User: The target is an NlpC/P60 domain-containing protein from Leuconostoc, possibly just one domain of it. Where does this 93-residue minibinder sit on it?

Target: MIDNWLDIALAQLGKKYRSSGAFVAFVMNASQKQPVNQTGDWSSEIIDLTHEVYQISPVPESSPGDLLFWGIAQQPYSVGIYVGGAHYIAVNEKDATVQVQTLTHNWYPTFSGSTS

Starting binder: GEIHFHVVVQVREKNGKLKAQIIIDRFEEDEYGYYHAQLLKVFKAKSKEEVKKIAKKVKKIVKEIKEEGYEVNLQQNIDVENPDEFRAIFADV

Folding the sequences together gives this model.
Amino acid sequence: MIDNWLDIALAQLGKKYRSSGAFVAFVMNASQKQPVNQTGDWSSEIIDLTHEVYQISPVPESSPGDLLFWGIAQQPYSVGIYVGGAHYIAVNEKDATVQVQTLTHNWYPTFSGSTS
Amino acid sequence: GEIHFHVVVQVREKNGKLKAQIIIDRFEEDEYGYYHAQLLKVFKAKSKEEVKKIAKKVKKIVKEIKEEGYEVNLQQNIDVENPDEFRAIFADV
């Protein structure tokens, strides 16, 4: 699960997605064959992803492969895939491409969710 | 603990229709280094004109936040044909 999941996510580096939720949904679909939600707003896409995780945890307790969520659970606005070492894969806001990013104090996730 | 704010601007066009939302979140770090978010505002818009009106409100809110000494991080996810028109609306946030 984790190897395939992160391998699929890394293969998306440089590709464009309309939203961070769409990127993560693609990775989930490709690795777990789950439906991709393409019709909702940003919050609906990400709320659907919160239903696919096994356990919600504080961000410092995250393991590689976990999803990282920005915003409260009722109104999330971004999601990424933690890869360890304070790094995650997410859609970059400036050009809509998938990039490896670093956790920073001024743009920090609210919670994490395990995928295994 | 330390407090900061996210201002998130999301704009997209789907089937010729524009959708936008602008979110203001407050974050506070607790004594264990965990962040706790509080949703302050959600604005939704379906036209560039509505986005401009919202931007005026957001600029006032951000000004008040900055006057209180807090950091504001502006993040923009703009997926439309001409994204620079929307980025310019929030240039001073």
């Amino acid at each position: 699960m984790i190897d395939n999941w992160l391998d699929i996510a890394l293969a998306q580096l440089g590709k464009k997605y309309r939203s961070s939720g769409a990127f993560v949904a693609f990775v989930m679909n490709a690795s777990q064959k789950q439906p991709v939600n393409q019709t909702g707003d940003w919050s609906s896409e990400i709320i659907d992803l919160t239903h696919e995780v096994y356990q919600i945890s504080p961000v410092p307790e995250s393991s590689p492969g976990d999803l990282l969520f920005w915003g409260i659970a009722q109104q999330p606005y971004s999601v990424g895939i933690y890869v360890g070492g304070a790094h995650y894969i997410a859609v970059n806001e400036k050009d809509a491409t998938v990039q490896v990013q670093t956790l920073t104090h001024n743009w920090y996730p609210t919670f994490s969710g395990s995928t295994s | 603990g330390e407090i900061h704010f996210h201002v998130v601007v999301q704009v997209r066009e789907k089937n010729g229709k524009l959708k936008a939302q602008i979110i203001i979140d407050r974050f506070e770090e607790d004594e264990y280094g965990y962040y706790h978010a509080q949703l302050l505002k959600v604005f939704k818009a379906k036209s560039k004109e509505e986005v401009k009106k919202i931007a005026k409100k957001v600029k006032k809110i951000v000004k008040e936040i900055k006057e209180e000494g807090y950091e504001v991080n502006l993040q923009q996810n703009i997926d439309v044909e001409n994204p620079d028109e929307f980025r310019a609306i929030f240039a001073d946030v």

Reply: Its four strands cover a site built around the target's aromatic Trp42, Tyr77 and Trp107, with charged residues such as Arg18 and Glu93 nearby. All structures and binding effects here are predictions from assessing computer-built interfaces, not measurements.

User: What does p.Leu39Thr do in the binder?

Reply: The modelled interaction gets weaker, so the starting design remains the baseline, the best so far. Leu39, in strand 3, rests against target Ile72 and Gln75. Threonine is shorter and more polar and may not reach them, though the variant has no reliable binding pose to inspect.

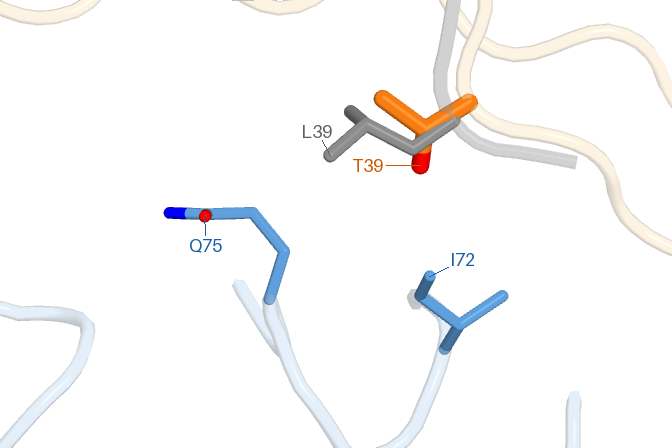
The p.Leu39Thr replacement, with the old side chain in gray, the new one in orange, and target Ile72 and Gln75 in blue. Only one of the repeated predictions is pictured each time, with dashes for its possible hydrogen bonds; some don't hold up in repeat predictions, and the text doesn't count them.

User: And p.His6Asn?

Reply: Predicted binding is essentially unchanged, and the baseline keeps histidine. In strand 1, both side chains hydrogen-bond to target Tyr77 and touch Trp107. Asparagine loses a bond to the target's Asn106 backbone, and binder Gln76 loses its backbone bond to target Glu93, apparently at little cost.

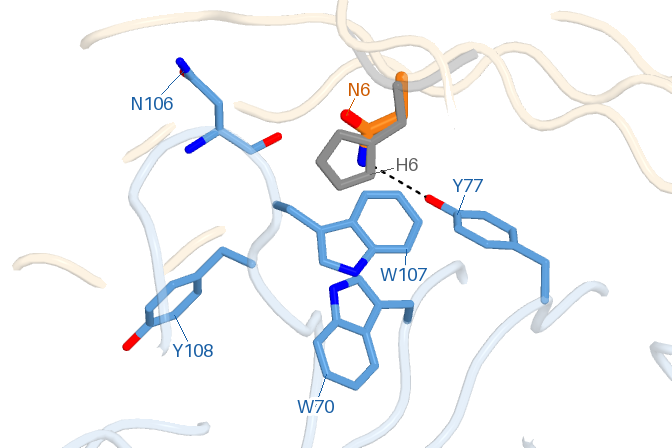
Binder p.His6Asn with target Tyr77, Asn106 and Trp107.

User: What about p.Val42Lys?

Reply: This replacement is predicted to destabilize the complex. Binder Val42, in strand 3, lies against target Gln75. A long, charged lysine may suit that spot less well than compact valine, but the variant's placement is uncertain.

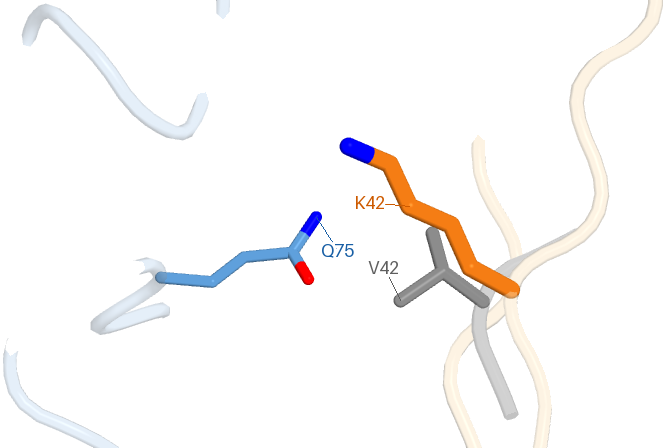
Binder p.Val42Lys beside target Gln75.

User: How does p.Tyr34Asp fare?

Reply: It weakens the modelled interaction. Tyr34, also in strand 3, covers target Pro58 and Pro60 and hydrogen-bonds to Glu61. No dependable pose emerges, but aspartate plausibly gives up the ring's packing while bringing a negative charge near that glutamate.

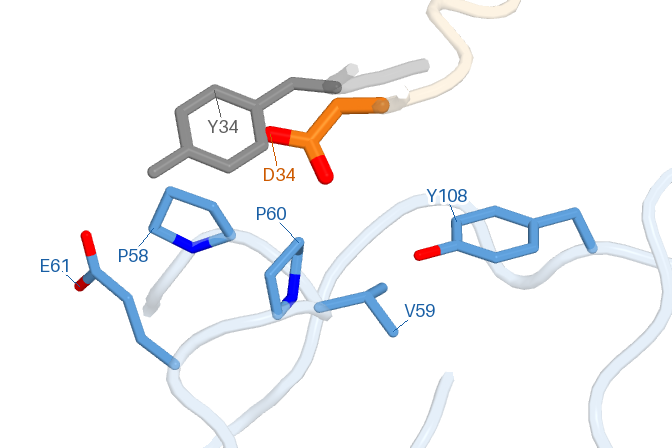
Binder p.Tyr34Asp with target Pro58, Pro60 and Glu61.

User: What happens with p.Val8Trp?

Reply: The modelled interaction gets much weaker. Val8, in strand 1, nestles against target Tyr77 and Trp107. Tryptophan is probably too bulky there, although this variant cannot be positioned with confidence.

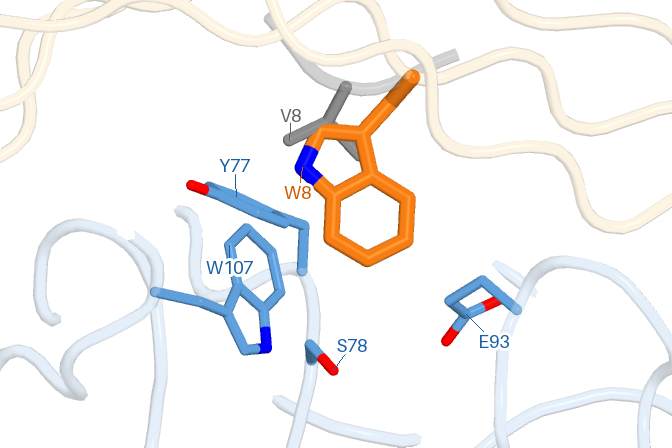
Binder p.Val8Trp with target Tyr77, Ser78, Glu93 and Trp107.

User: And p.Asn77Glu?

Reply: It is predicted to stabilize the complex greatly, and this variant becomes the baseline. In strand 4, binder Asn77 only grazes target Arg18, Ser19 and Glu93, whereas the longer glutamate packs against Glu93. Elsewhere, binder Gln21 gains a hydrogen bond to target Ser43, while binder Lys19 leaves target Trp42 and binder Tyr34 loses its bond to target Glu61. Two acids meeting hardly explains the gain. Attraction to the nearby target Arg18 might contribute, but no salt bridge appears.

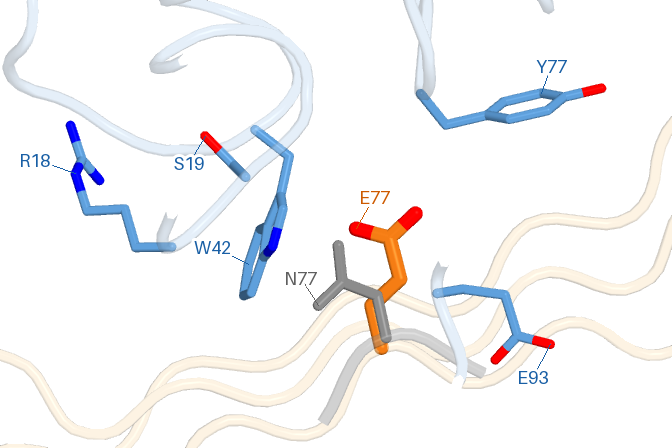
Binder p.Asn77Glu with target Arg18, Ser19 and Glu93.

User: On that baseline, what does p.Asp25Tyr do?

Reply: A large destabilization is predicted. Asp25, in strand 2, both touches and hydrogen-bonds to target Tyr77. A bulky ring probably cannot reproduce that short polar link, though there is no trustworthy pose to confirm it.

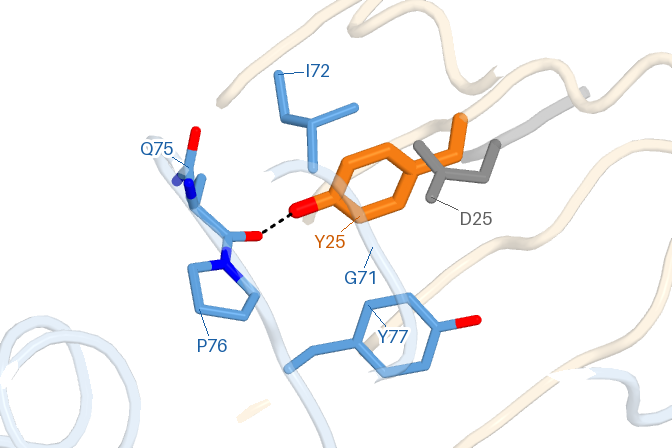
Binder p.Asp25Tyr with target Ile72, Gln75 and Tyr77.

User: What about p.Val42Ile?

Reply: The modelled interaction gets weaker, even though isoleucine still touches target Gln75. Binder Glu77 trades its packing against target Glu93 for a bond to the target's Ser20 backbone, and binder Lys19 and Asn73 pick up target Trp42 and Trp107, respectively. These shifts give no clear cause, but both replacements for this valine are larger, suggesting limited room.

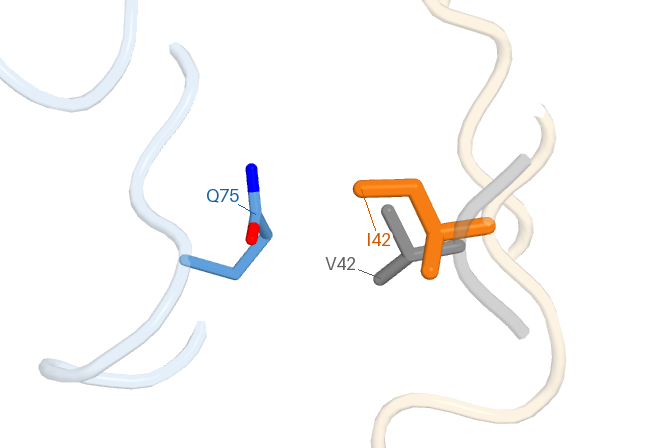
Binder p.Val42Ile beside target Gln75.

User: And p.Val11Ala?

Reply: The predicted stability stays about level, so the replacement is not kept. Either residue at this strand 1 position only brushes target Trp42. Binder Lys19 regains its contact with Trp42, and binder Tyr34 its bond to target Glu61, without evident benefit.

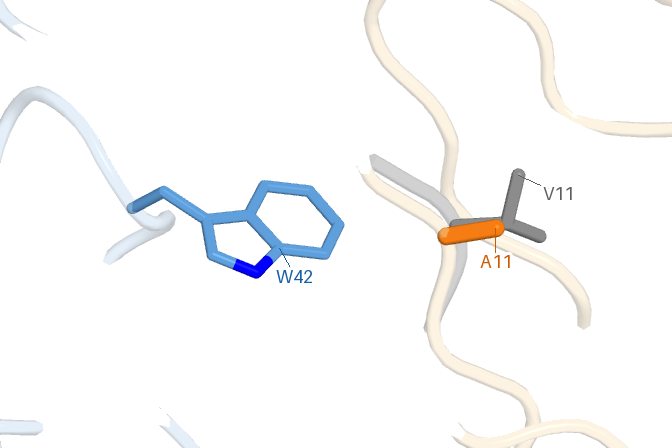
Binder p.Val11Ala near target Trp42.

User: How does p.Val8Trp behave with binder Glu77 present?

Reply: It is again predicted to destabilize the complex severely. Tryptophan keeps valine's contacts with target Tyr77 and Trp107 and adds Ser78, and some contacts form elsewhere. However, binder Gln10 and Gln21 lose their hydrogen bonds to the target's Tyr77 backbone and Ser43, and binder His4 stops packing against target Asn106. The large ring seems to make room at its neighbours' expense.

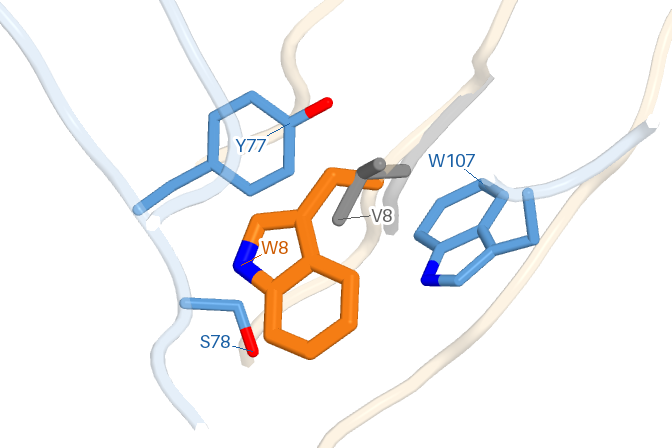
Binder p.Val8Trp with target Tyr77, Ser78 and Trp107.

User: What does p.Lys14Glu do?

Reply: The modelled interaction gets stronger, and Glu14 joins Glu77 in the baseline. Lysine at this strand 1 position has no lasting target contact, while glutamate forms a salt bridge with target Arg18. The charge reversal likely turns a positive neighbour into a partner. Binder Lys19 also returns to target Trp42.

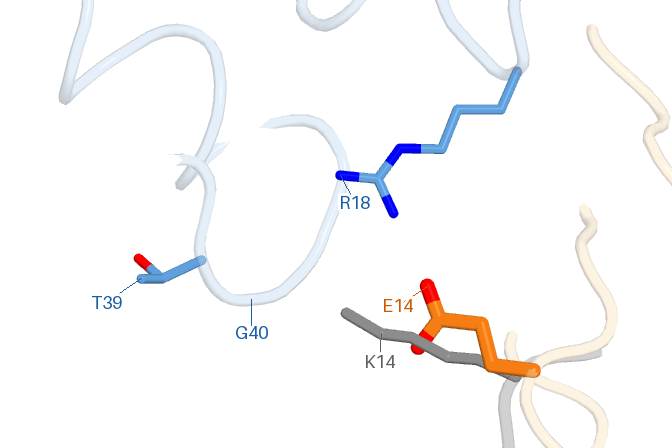
Binder p.Lys14Glu with target Arg18, Thr39 and Gly40.

User: And p.Ile23His?

Reply: This variant's modelled interaction is far weaker. Ile23, in strand 2, packs against target Gln75 and Tyr77, and histidine keeps only Tyr77. Although binder Ala37 gains target Gly71, the Glu14 salt bridge disappears, as do binder Val8's contact with target Trp107 and binder Gln10's bond to the target backbone. A flat, polar ring may seat the strands less well than a branched hydrocarbon.

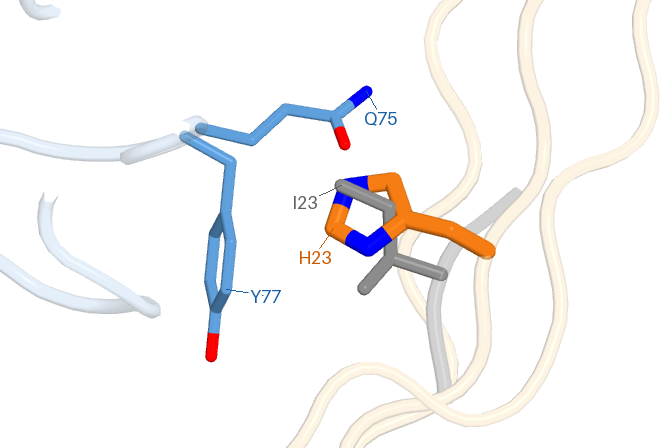
Binder p.Ile23His with target Gln75 and Tyr77.

User: What about p.Asp25Trp?

Reply: It is predicted to destabilize the complex sharply. As with tyrosine, no convincing pose is found. Both results suggest that aspartate's place beside target Tyr77 suits a small hydrogen-bond acceptor better than a large aromatic.

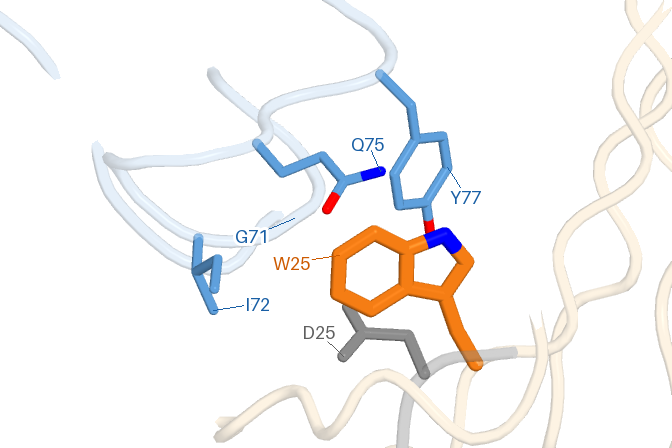
Binder p.Asp25Trp with target Gly71, Ile72, Gln75 and Tyr77.

User: How does p.Gln10Arg fare?

Reply: The modelled interaction weakens greatly. Both residues reach from strand 1 to target Trp42, but arginine loses glutamine's hydrogen bond to the target's Tyr77 backbone. Binder Gln21's bond to target Ser43 and binder Lys44's salt bridge with target Asp41 also go, and binder Glu77 shifts toward target Ser19 and Ser20. Glutamine's length and neutral amide probably match that backbone better.

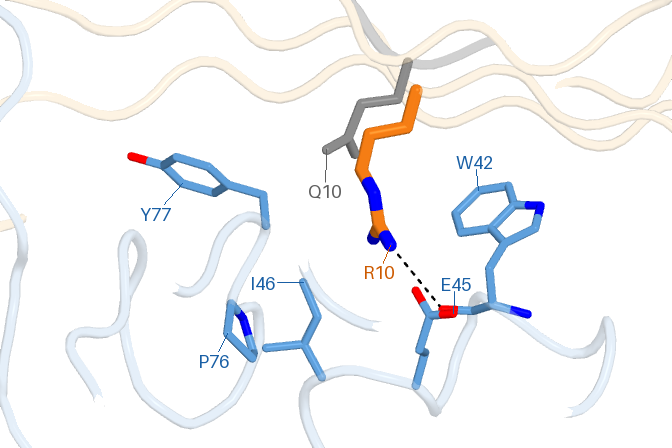
Binder p.Gln10Arg with target Trp42, Glu45 and Tyr77.

User: What happens with p.Phe27Ile?

Reply: It is predicted to stabilize the complex and is carried into the baseline. In strand 2, phenylalanine skims target Gly71, Tyr77 and Tyr108 through Thr110, while isoleucine skims only Tyr77 and Thr110. Target His105 gains packing from binder Glu2 and His4 and a hydrogen bond from binder Tyr35, although binder Glu71 loses its bond to target Asn106. The benefit may be indirect, with the smaller side chain letting the strands settle.

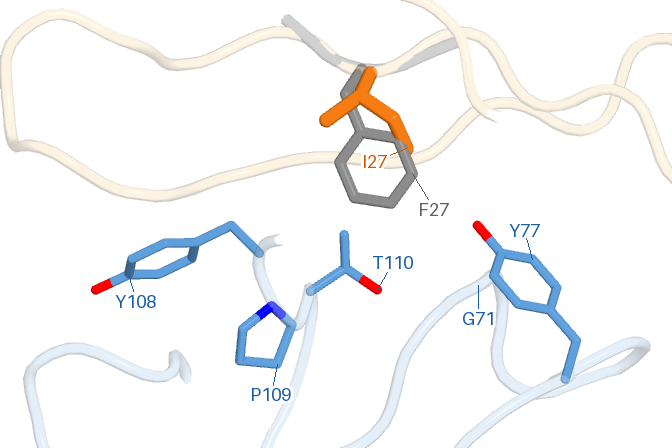
Binder p.Phe27Ile with target Tyr77, Tyr108 and Thr110.

User: And p.Gln21Tyr?

Reply: The modelled interaction gets much weaker, so glutamine stays. From strand 2, Gln21 lies against target Trp42 and hydrogen-bonds to target Ser43 and Gln75. Tyrosine presumably cannot make both bonds in the same space, though how this variant sits is unresolved.

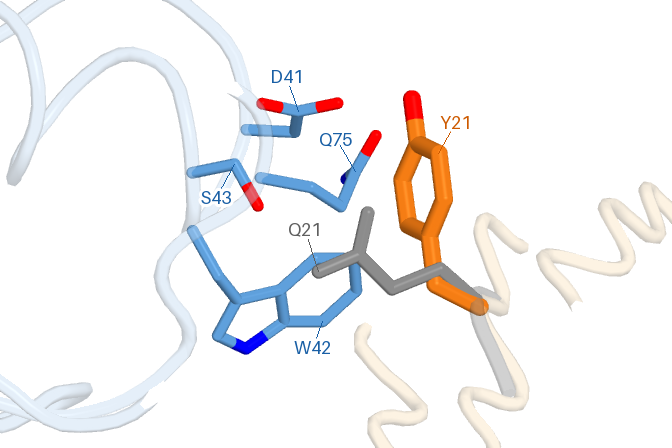
Binder p.Gln21Tyr, laid onto the earlier design's pose, with target Trp42, Ser43 and Gln75.

User: Which design is best overall?

Reply: The variant combining p.Asn77Glu, p.Lys14Glu and p.Phe27Ile. Its modelled interaction is far stronger than the starting design's, and its interface is predicted with confidence.

Its sequence: GEIHFHVVVQVREENGKLKAQIIIDRIEEDEYGYYHAQLLKVFKAKSKEEVKKIAKKVKKIVKEIKEEGYEVNLQQEIDVENPDEFRAIFADV

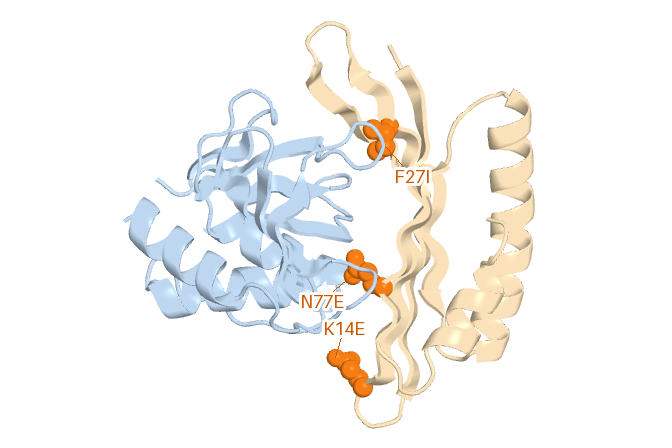
The whole final complex, with the target pale blue, the binder pale orange, and side chains that differ from the start as orange spheres.

User: So what does this target want from a binder?

Reply: Against its aromatic residues, the predictions favor modest hydrophobic side chains at binder Val8 and Ile23, alongside hydrogen-bonding Gln10, Gln21 and Asp25. In strand 3, they favor Tyr34's ring over the target's prolines, and Leu39 and Val42 against target Gln75. They also favor glutamate at binder position 14, paired with target Arg18, glutamate at 77, and isoleucine over phenylalanine at 27. Binder positions 6 and 11 tolerate the smaller residues tried.

The predictions argue against shortening the side chains at 34 and 39 to polar ones, or enlarging the binder's Val42. Above all, they disfavor large aromatics at 8, 21 and 25, histidine at 23 and arginine at 10, where fit appears to matter more than added surface.